Fitting a nanobody to a GyrI-like domain

How do you hold on to a surface that is part grease and part charge? That was the problem posed by a GyrI-like small molecule binding domain-containing protein from Treponema. Its site set hydrophobic and aromatic side chains near acidic ones, and covering an acid takes away water that a binder generally has to replace with polar groups of its own.

The target sequence was: MAGYDCTDKQKAETFGLSVMHIPEAEYAVVQLKGPVPDCIHQGWKYVMDTFFPEQGYRHAGTPDFEVYKEGDMYDKNYNMELWVPIIKE

The starting nanobody was: QVQLVESGGGLVQAGGSLRLSCAASGSILSFYYVGWYRQAPGKERELVAAIRIATGMTYYADSVKGRFTISRDNAKNTVYLQMNSLKPEDTAVYYCAAFERFSGSMYWGQGTQVTVSS

The two are predicted to dock like this:
Amino acid sequence: MAGYDCTDKQKAETFGLSVMHIPEAEYAVVQLKGPVPDCIHQGWKYVMDTFFPEQGYRHAGTPDFEVYKEGDMYDKNYNMELWVPIIKE
Amino acid sequence: QVQLVESGGGLVQAGGSLRLSCAASGSILSFYYVGWYRQAPGKERELVAAIRIATGMTYYADSVKGRFTISRDNAKNTVYLQMNSLKPEDTAVYYCAAFERFSGSMYWGQGTQVTVSS
């Protein structure tokens, strides 16, 4: 019996609950350096212009987000991450 | 193709206030960041403030922290820069700019002059 499970959703709705499904996604984790927001803009440009075309991915359509680390986000040496959900083209 | 139109610039005495507006010709919800940059004569364009459209998180240059406030009104497709306690050093052309992450494009307005006299 293959995995799936409409049964759990039906049980939740029977009890008057709402179910929200956040799709599982593979993420590209982009290491960014240098002041916000410039480093984030550069990260997105790299993803869209280089990483996606070269590796055969596209944005999966689910949420992307930033992970801010400790430090001065205006410093040229500030480090953070950009998480982009990906799917093979 | 989105157009950005700045307004609210002008001449003001030191210590005074101005409010800049950046009106977009379409929805700002597709933008990742909208920011204000400025360029004084003979100087490089510098970031003043930016706002992450989805979250409202804001960023400020050290030279304007505590004096300037960036905000947005998504329903009006407008981003504002409230400038208080203005100094002669704030004299510049102020530009609105927006970053759209899926195209990698940066859109710029035409600029509005702010002149602070002593």
């Amino acid at each position: 019996m293959a995995g799936y499970d409409c049964t759990d959703k039906q049980k939740a709705e029977t009890f008057g609950l709402s179910v929200m499904h956040i799709p599982e996604a593979e993420y590209a984790v982009v290491q960014l350096k240098g002041p916000v927001p410039d480093c984030i803009h550069q990260g997105w440009k790299y993803v869209m212009d280089t990483f996606f075309p070269e590796q055969g991915y596209r944005h999966a359509g689910t949420p992307d987000f930033e992970v801010y680390k400790e430090g001065d986000m205006y410093d040229k040496n500030y480090n953070m991450e950009l998480w982009v959900p990906i799917i093979k083209e | 193709q989105v157009q950005l139109v700045e307004s609210g610039g002008g001449l003001v005495q030191a210590g005074g206030s101005l409010r800049l507006s950046c009106a977009a010709s379409g929805s700002i919800l597709s933008f990742y960041y909208v920011g204000w940059y400025r360029q004084a004569p003979g100087k490089e364009r510098e970031l003043v403030a930016a706002i992450r459209i989805a979250t409202g998180m804001t960023y400020y240059a050290d030279s304007v922290k505590g004096r300037f406030t960036i905000s947005r009104d998504n329903a009006k497709n407008t981003v504002y820069l409230q400038m208080n306690s203005l100094k002669p050093e704030d004299t510049a052309v102020y530009y609105c700019a927006a970053f759209e992450r899926f195209s990698g494009s940066m859109y710029w307005g035409q600029g509005t002059q702010v002149t602070v006299s002593s």

Every structure and every effect on binding here came from computer prediction, and none was measured. Numbering runs sequentially along each chain, without an antibody scheme.

The target offered Pro37, Ile40, His41, Trp44 and Met48 on helices, His59 and Glu66 on strands, and Val36, Asp64, Tyr68, Met73 and Tyr74 on loops. Each mutant was built on the best design so far and compared with it.

Should the binder carry A50G+Y59E, the prediction went, its affinity would fall sharply. In CDR2, Ala50 had touched the target's Pro37, while Tyr59 had lain against the target's Val36, Tyr68, Met73 and Tyr74, hydrogen bonding to Tyr68. The mutant could not be placed reliably. An acid may have suited that greasy patch badly, but the lost methyl group could also have mattered.

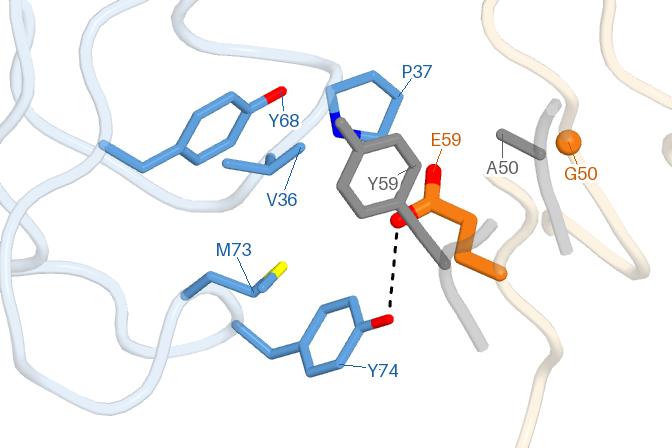
A50G+Y59E near the target's Val36, Pro37, Tyr68, Met73 and Tyr74, with old side chains gray, new ones orange and target residues blue. The close-ups each come from a single predicted structure, whose polar contacts are dashed; the description keeps to bonds found in a majority of the models.

M106W underperformed the starting design in the modelling. Met106, in CDR3, had rested on the target's His41. A rigid indole may have been hard to accommodate in this arrangement, though no dependable pose emerged to show it.

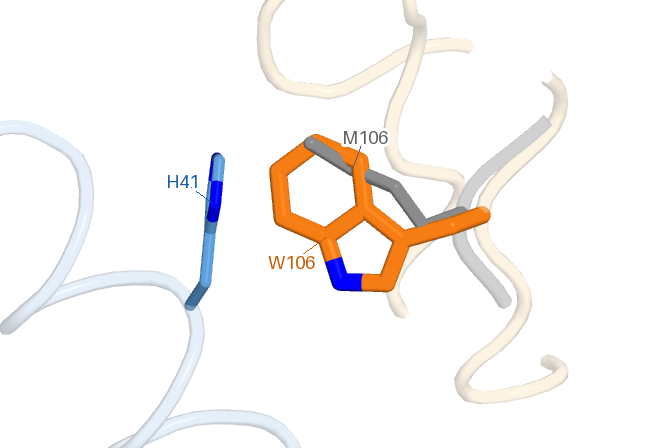
M106W laid onto the earlier design's pose, beside the target's His41.

Y32F likely made a much poorer binder. Tyr32, in CDR1, had packed against the target's Ile40, Trp44 and Glu66 and hydrogen bonded to that glutamate. Phenylalanine lacks only the hydroxyl, yet the modelled complex became uncertain. I inferred that the acid needed its polar partner.

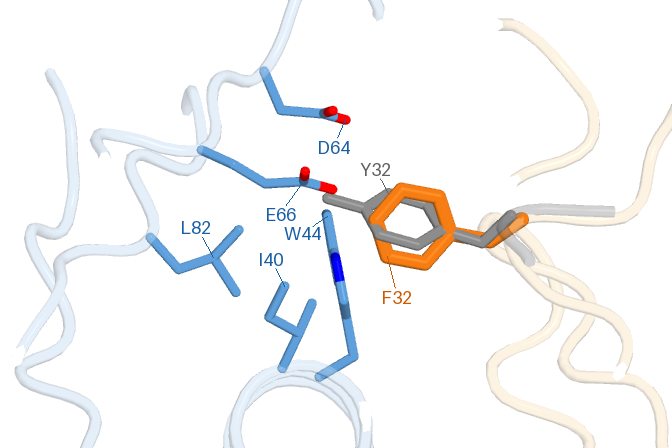
Y32F among the target's Ile40, Trp44, Asp64 and Glu66.

My read on R52G was a large predicted loss of affinity. Arg52, in CDR2, had formed a salt bridge with the same target residue, Glu66. Glycine removed the charge and may have loosened the loop, and no convincing binding mode remained.

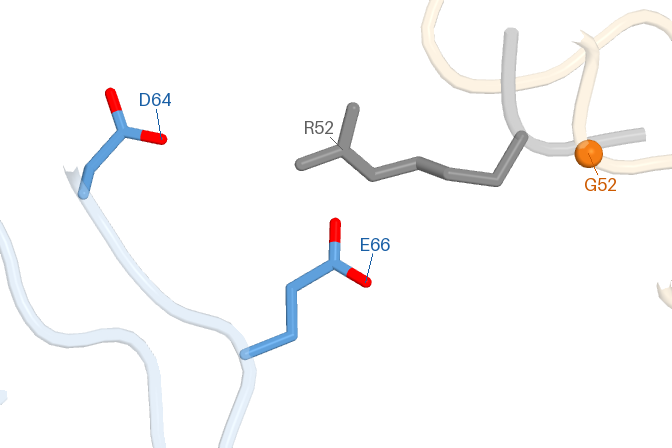
R52G opposite the target's Asp64 and Glu66.

With Y32F+R52I, affinity was expected to drop steeply. Both of the binder's polar partners for the target's Glu66 had become hydrocarbon, and the pose was unresolved. Since Y32F alone had fared very badly, this said little about isoleucine.

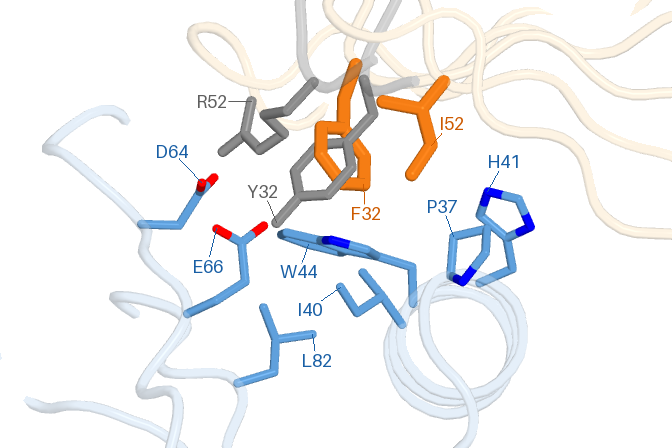
Y32F+R52I near the target's Ile40, Trp44, Asp64 and Glu66.

F99H ranked far below the starting design in predicted binding. Phe99, in CDR3, had leaned on the target's His41 and Trp44. Histidine kept a ring, but a smaller, more polar one, which perhaps covered those aromatic neighbors poorly. Its placement was uncertain.

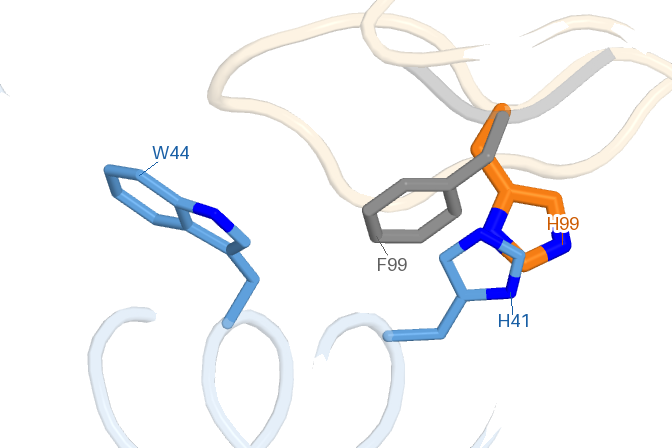
F99H laid onto the earlier design's pose, by the target's His41 and Trp44.

Y33L+F99V was predicted to be a much weaker binder. Tyr33, in CDR1, had touched the target's Pro37 and Ile40 and hydrogen bonded to its Tyr68. The mutant gave up that ring along with the binder's Phe99 and found no clear orientation, so I could not divide the blame.

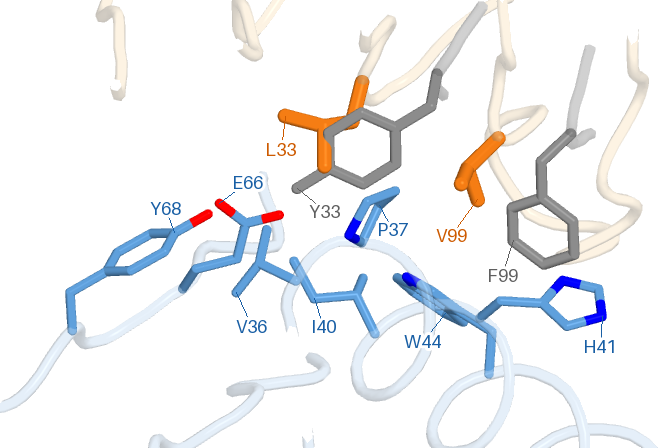
Y33L+F99V facing the target's Pro37, Ile40, His41, Trp44 and Tyr68.

I read Y32F+A50W as a heavy loss in computed affinity, with no trustworthy pose. Tryptophan might have crowded the target's Pro37, where alanine had fitted, but the missing hydroxyl at binder position 32 was explanation enough.

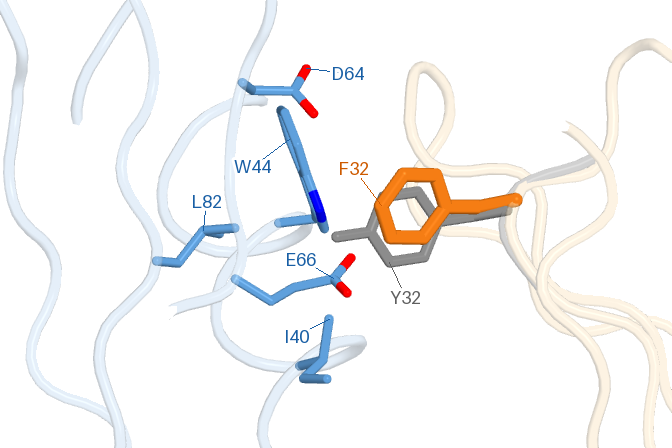
The Y32F change near the target's Ile40, Trp44 and Glu66.

Given R101M, the binder's modelled affinity fell a long way. Arg101, in CDR3, had lain along the target's Trp44 and formed a salt bridge with its Asp64. Methionine kept a long flexible chain but offered the acid no hydrogen bond, which may be why the complex failed to settle.

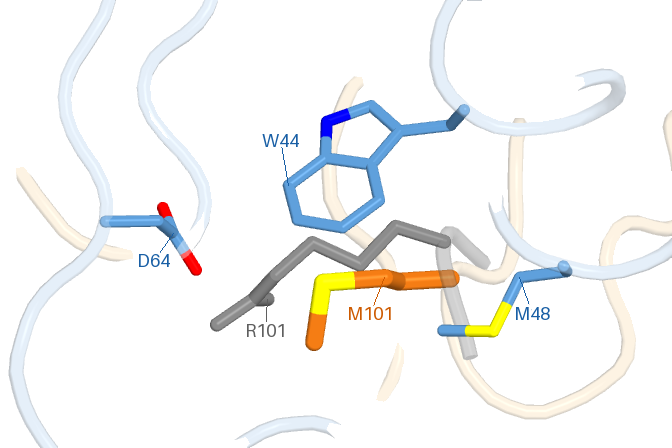
R101M beside the target's Trp44, Met48 and Asp64.

Y32R fell short of the starting design in the prediction. Arginine could in principle pair with the target's Glu66, but no reliable pose supported that. Charge apparently could not replace a ring fitted against the target's Ile40 and Trp44.

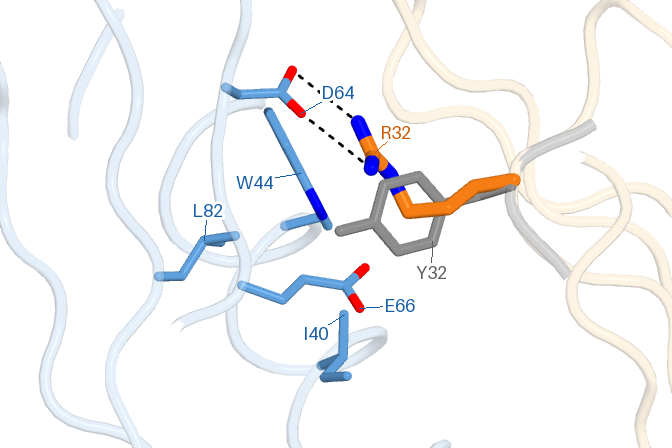
Y32R near the target's Ile40, Trp44, Asp64 and Glu66.

Y32V was likely a poorer binder too, and its docking was doubtful. Valine was hydrophobic, but presumably too short to fill the tyrosine's space, and it could not hydrogen bond to the target's Glu66.

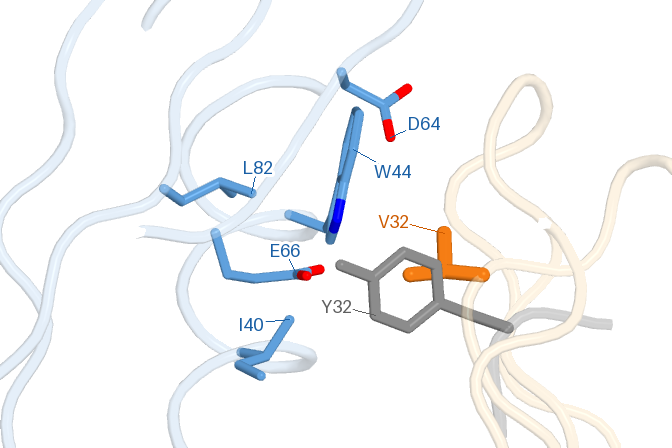
Y32V by the target's Ile40, Trp44 and Glu66.

My read on Y59K was no real difference in predicted affinity. Lysine still touched the target's Val36 and Met73, probably through its methylene groups, although the contacts with the target's Tyr68 and Tyr74 disappeared, hydrogen bond included. A long chain seemed able to stand in for the ring. With nothing gained, tyrosine stayed.

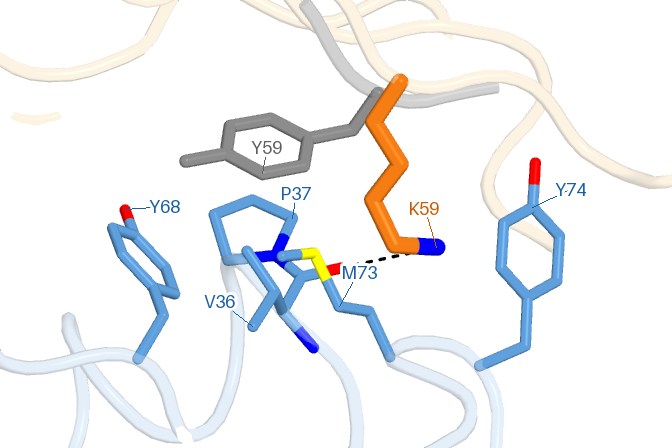
Y59K among the target's Val36, Tyr68, Met73 and Tyr74.

Once the binder carried F99G, its expected affinity plunged. Glycine left no side chain to meet the target's His41 and Trp44, and the binding mode became unclear. As with histidine, the result suggested that the phenyl ring supplied important packing.

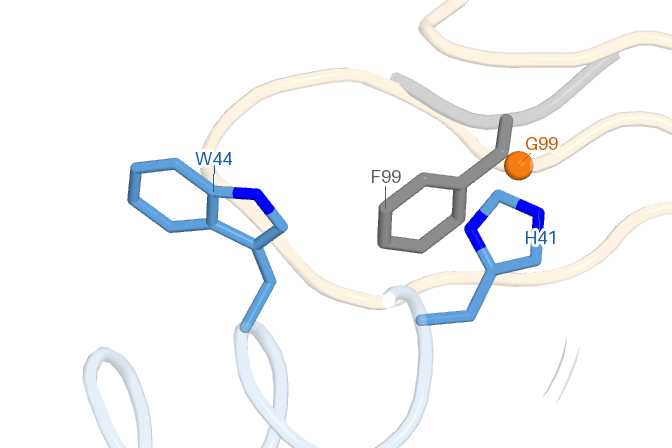
F99G opposite the target's His41 and Trp44.

Y32I trailed the starting design in computed binding, again without a credible pose. Isoleucine offered more bulk than valine but still nothing polar for the target's Glu66. The contacts did not explain why phenylalanine, tyrosine's closest relative, had fared worse than either.

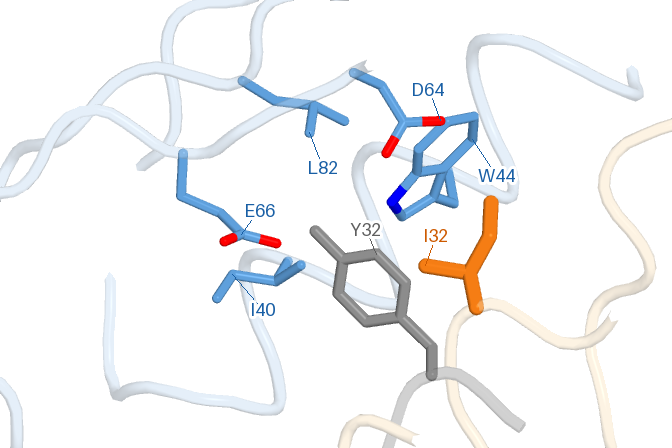
Y32I near the target's Ile40, Trp44 and Glu66.

F99L+F102D likely gave a far weaker binder. Phe102, in CDR3, had packed on the target's Met48 and His59. This mutant removed two aromatic rings and brought an acid toward a methionine. Either change might have unsettled the complex, whose arrangement was left in doubt.

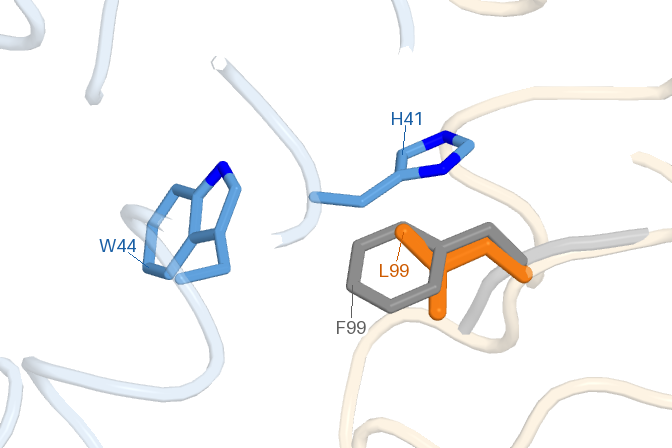
The F99L change laid onto the earlier design's pose, by the target's His41 and Trp44.

I read R101S as a gain in predicted affinity, and it became the best design so far. Serine still touched the target's Trp44 and replaced the salt bridge to its Asp64 with a hydrogen bond. Taken with methionine, this suggested that the position needed a hydrogen bond donor more than a charge.

The whole pose also shifted, perhaps because the shorter side chain let the nanobody seat differently. The binder's Tyr32, Tyr59 and Phe102 gained contacts with the target's Asp64, Pro37 and Gly61, respectively. The binder's Leu47 and Tyr33 left the target's Pro37, and Tyr33 lost its hydrogen bond to the target's Tyr68.

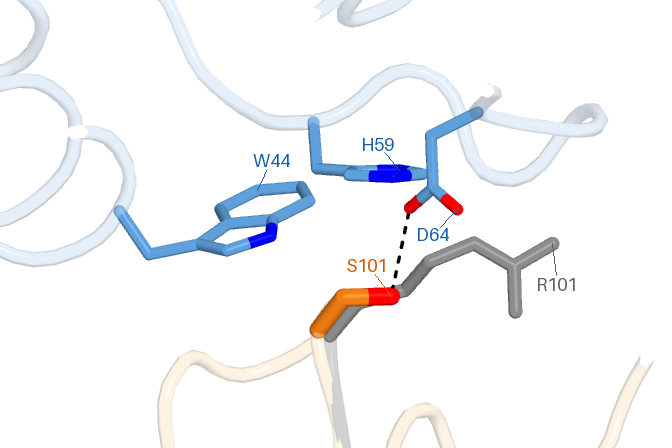
R101S near the target's Trp44, His59 and Asp64, with the old binder laid onto the new pose.

With F31L+M106W added, affinity was predicted to rise, and both changes were carried forward. Position 31, in CDR1, made no consistent target contact before or after. The binder's Met106 had by now lost its steady hold on the target's His41, and tryptophan restored that contact. In the framework, Leu47 returned to the target's Pro37 and Lys65 reached its Tyr74. M106W had hurt earlier, so the shifted pose may have made room for it, but I could not exclude a contribution from F31L.

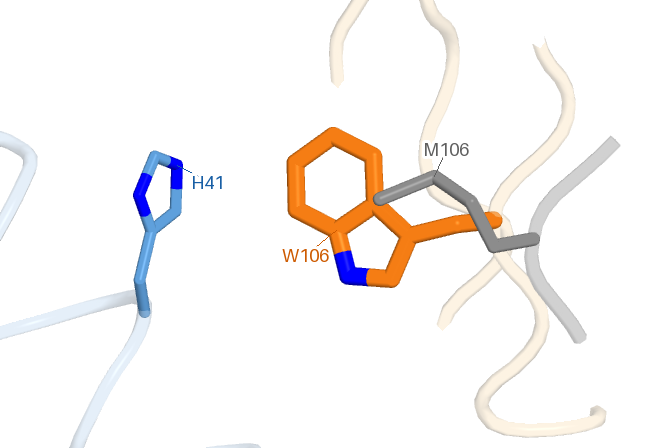
The M106W change beside the target's His41.

Y59N lagged far behind the best design so far in modelled binding and had no secure pose. The binder's Tyr59 had been touching the target's Val36 and Pro37 and hydrogen bonding to its Tyr68. Asparagine, short and polar, probably lacked the hydrocarbon reach that tyrosine had, and that lysine had offered in the earlier design.

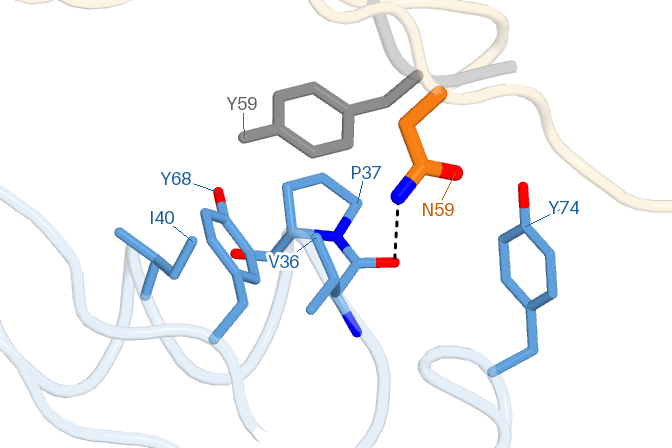
Y59N near the target's Val36, Pro37 and Tyr68.

Y33E likely made a better binder, and it was kept. By this stage the binder's Tyr33 merely rested against the target's His41. Glutamate preserved that contact and added a hydrogen bond, plausibly because a carboxylate accepts one readily from an imidazole.

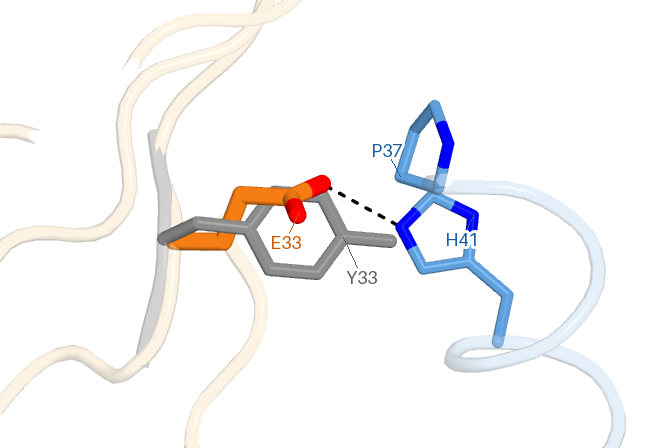
Y33E next to the target's Pro37 and His41.

The best design overall thus carried F31L+Y33E+R101S+M106W. It was predicted to bind far better than the starting nanobody, with a confidently modelled interface.

Its sequence was: QVQLVESGGGLVQAGGSLRLSCAASGSILSLYEVGWYRQAPGKERELVAAIRIATGMTYYADSVKGRFTISRDNAKNTVYLQMNSLKPEDTAVYYCAAFESFSGSWYWGQGTQVTVSS

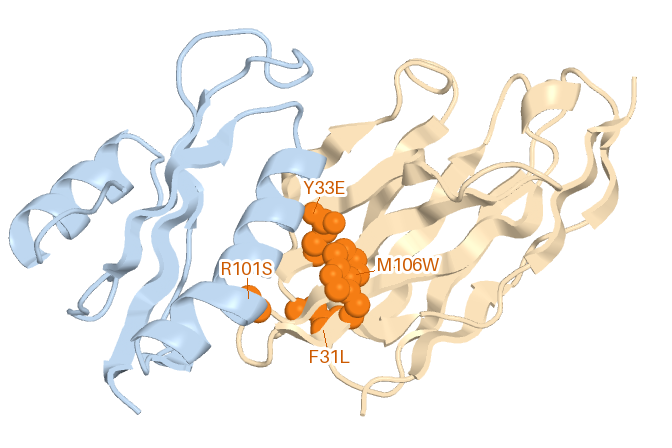
The final complex, with the target pale blue, the binder pale orange and side chains that differ from the start as orange spheres.

So what did this target want? The predictions favored polar partners for its two acids. The binder's Tyr32 combined a hydroxyl for Glu66 with a ring for Ile40 and Trp44, its Arg52 ended up forming salt bridges to both Asp64 and Glu66, and its small Ser101 hydrogen bonded to Asp64. They also favored aromatic packing, with the binder's Phe99 on the target's Trp44 and, on weaker evidence, its Phe102 by the target's His59 and Gly61.

At the target's Val36, Pro37 and Met73, the predictions favored a long side chain with hydrocarbon surface at binder position 59, preferably one that could also bond to the target's Tyr68. Its His41 was best served by the binder's Glu33 and Trp106, at least once Ser101 and Leu31 were present. The things to avoid were replacing Tyr32, stripping away Arg52, shrinking Phe99, putting a short polar residue at binder position 59, and leaving a purely greasy side chain at binder position 101 to face an acid.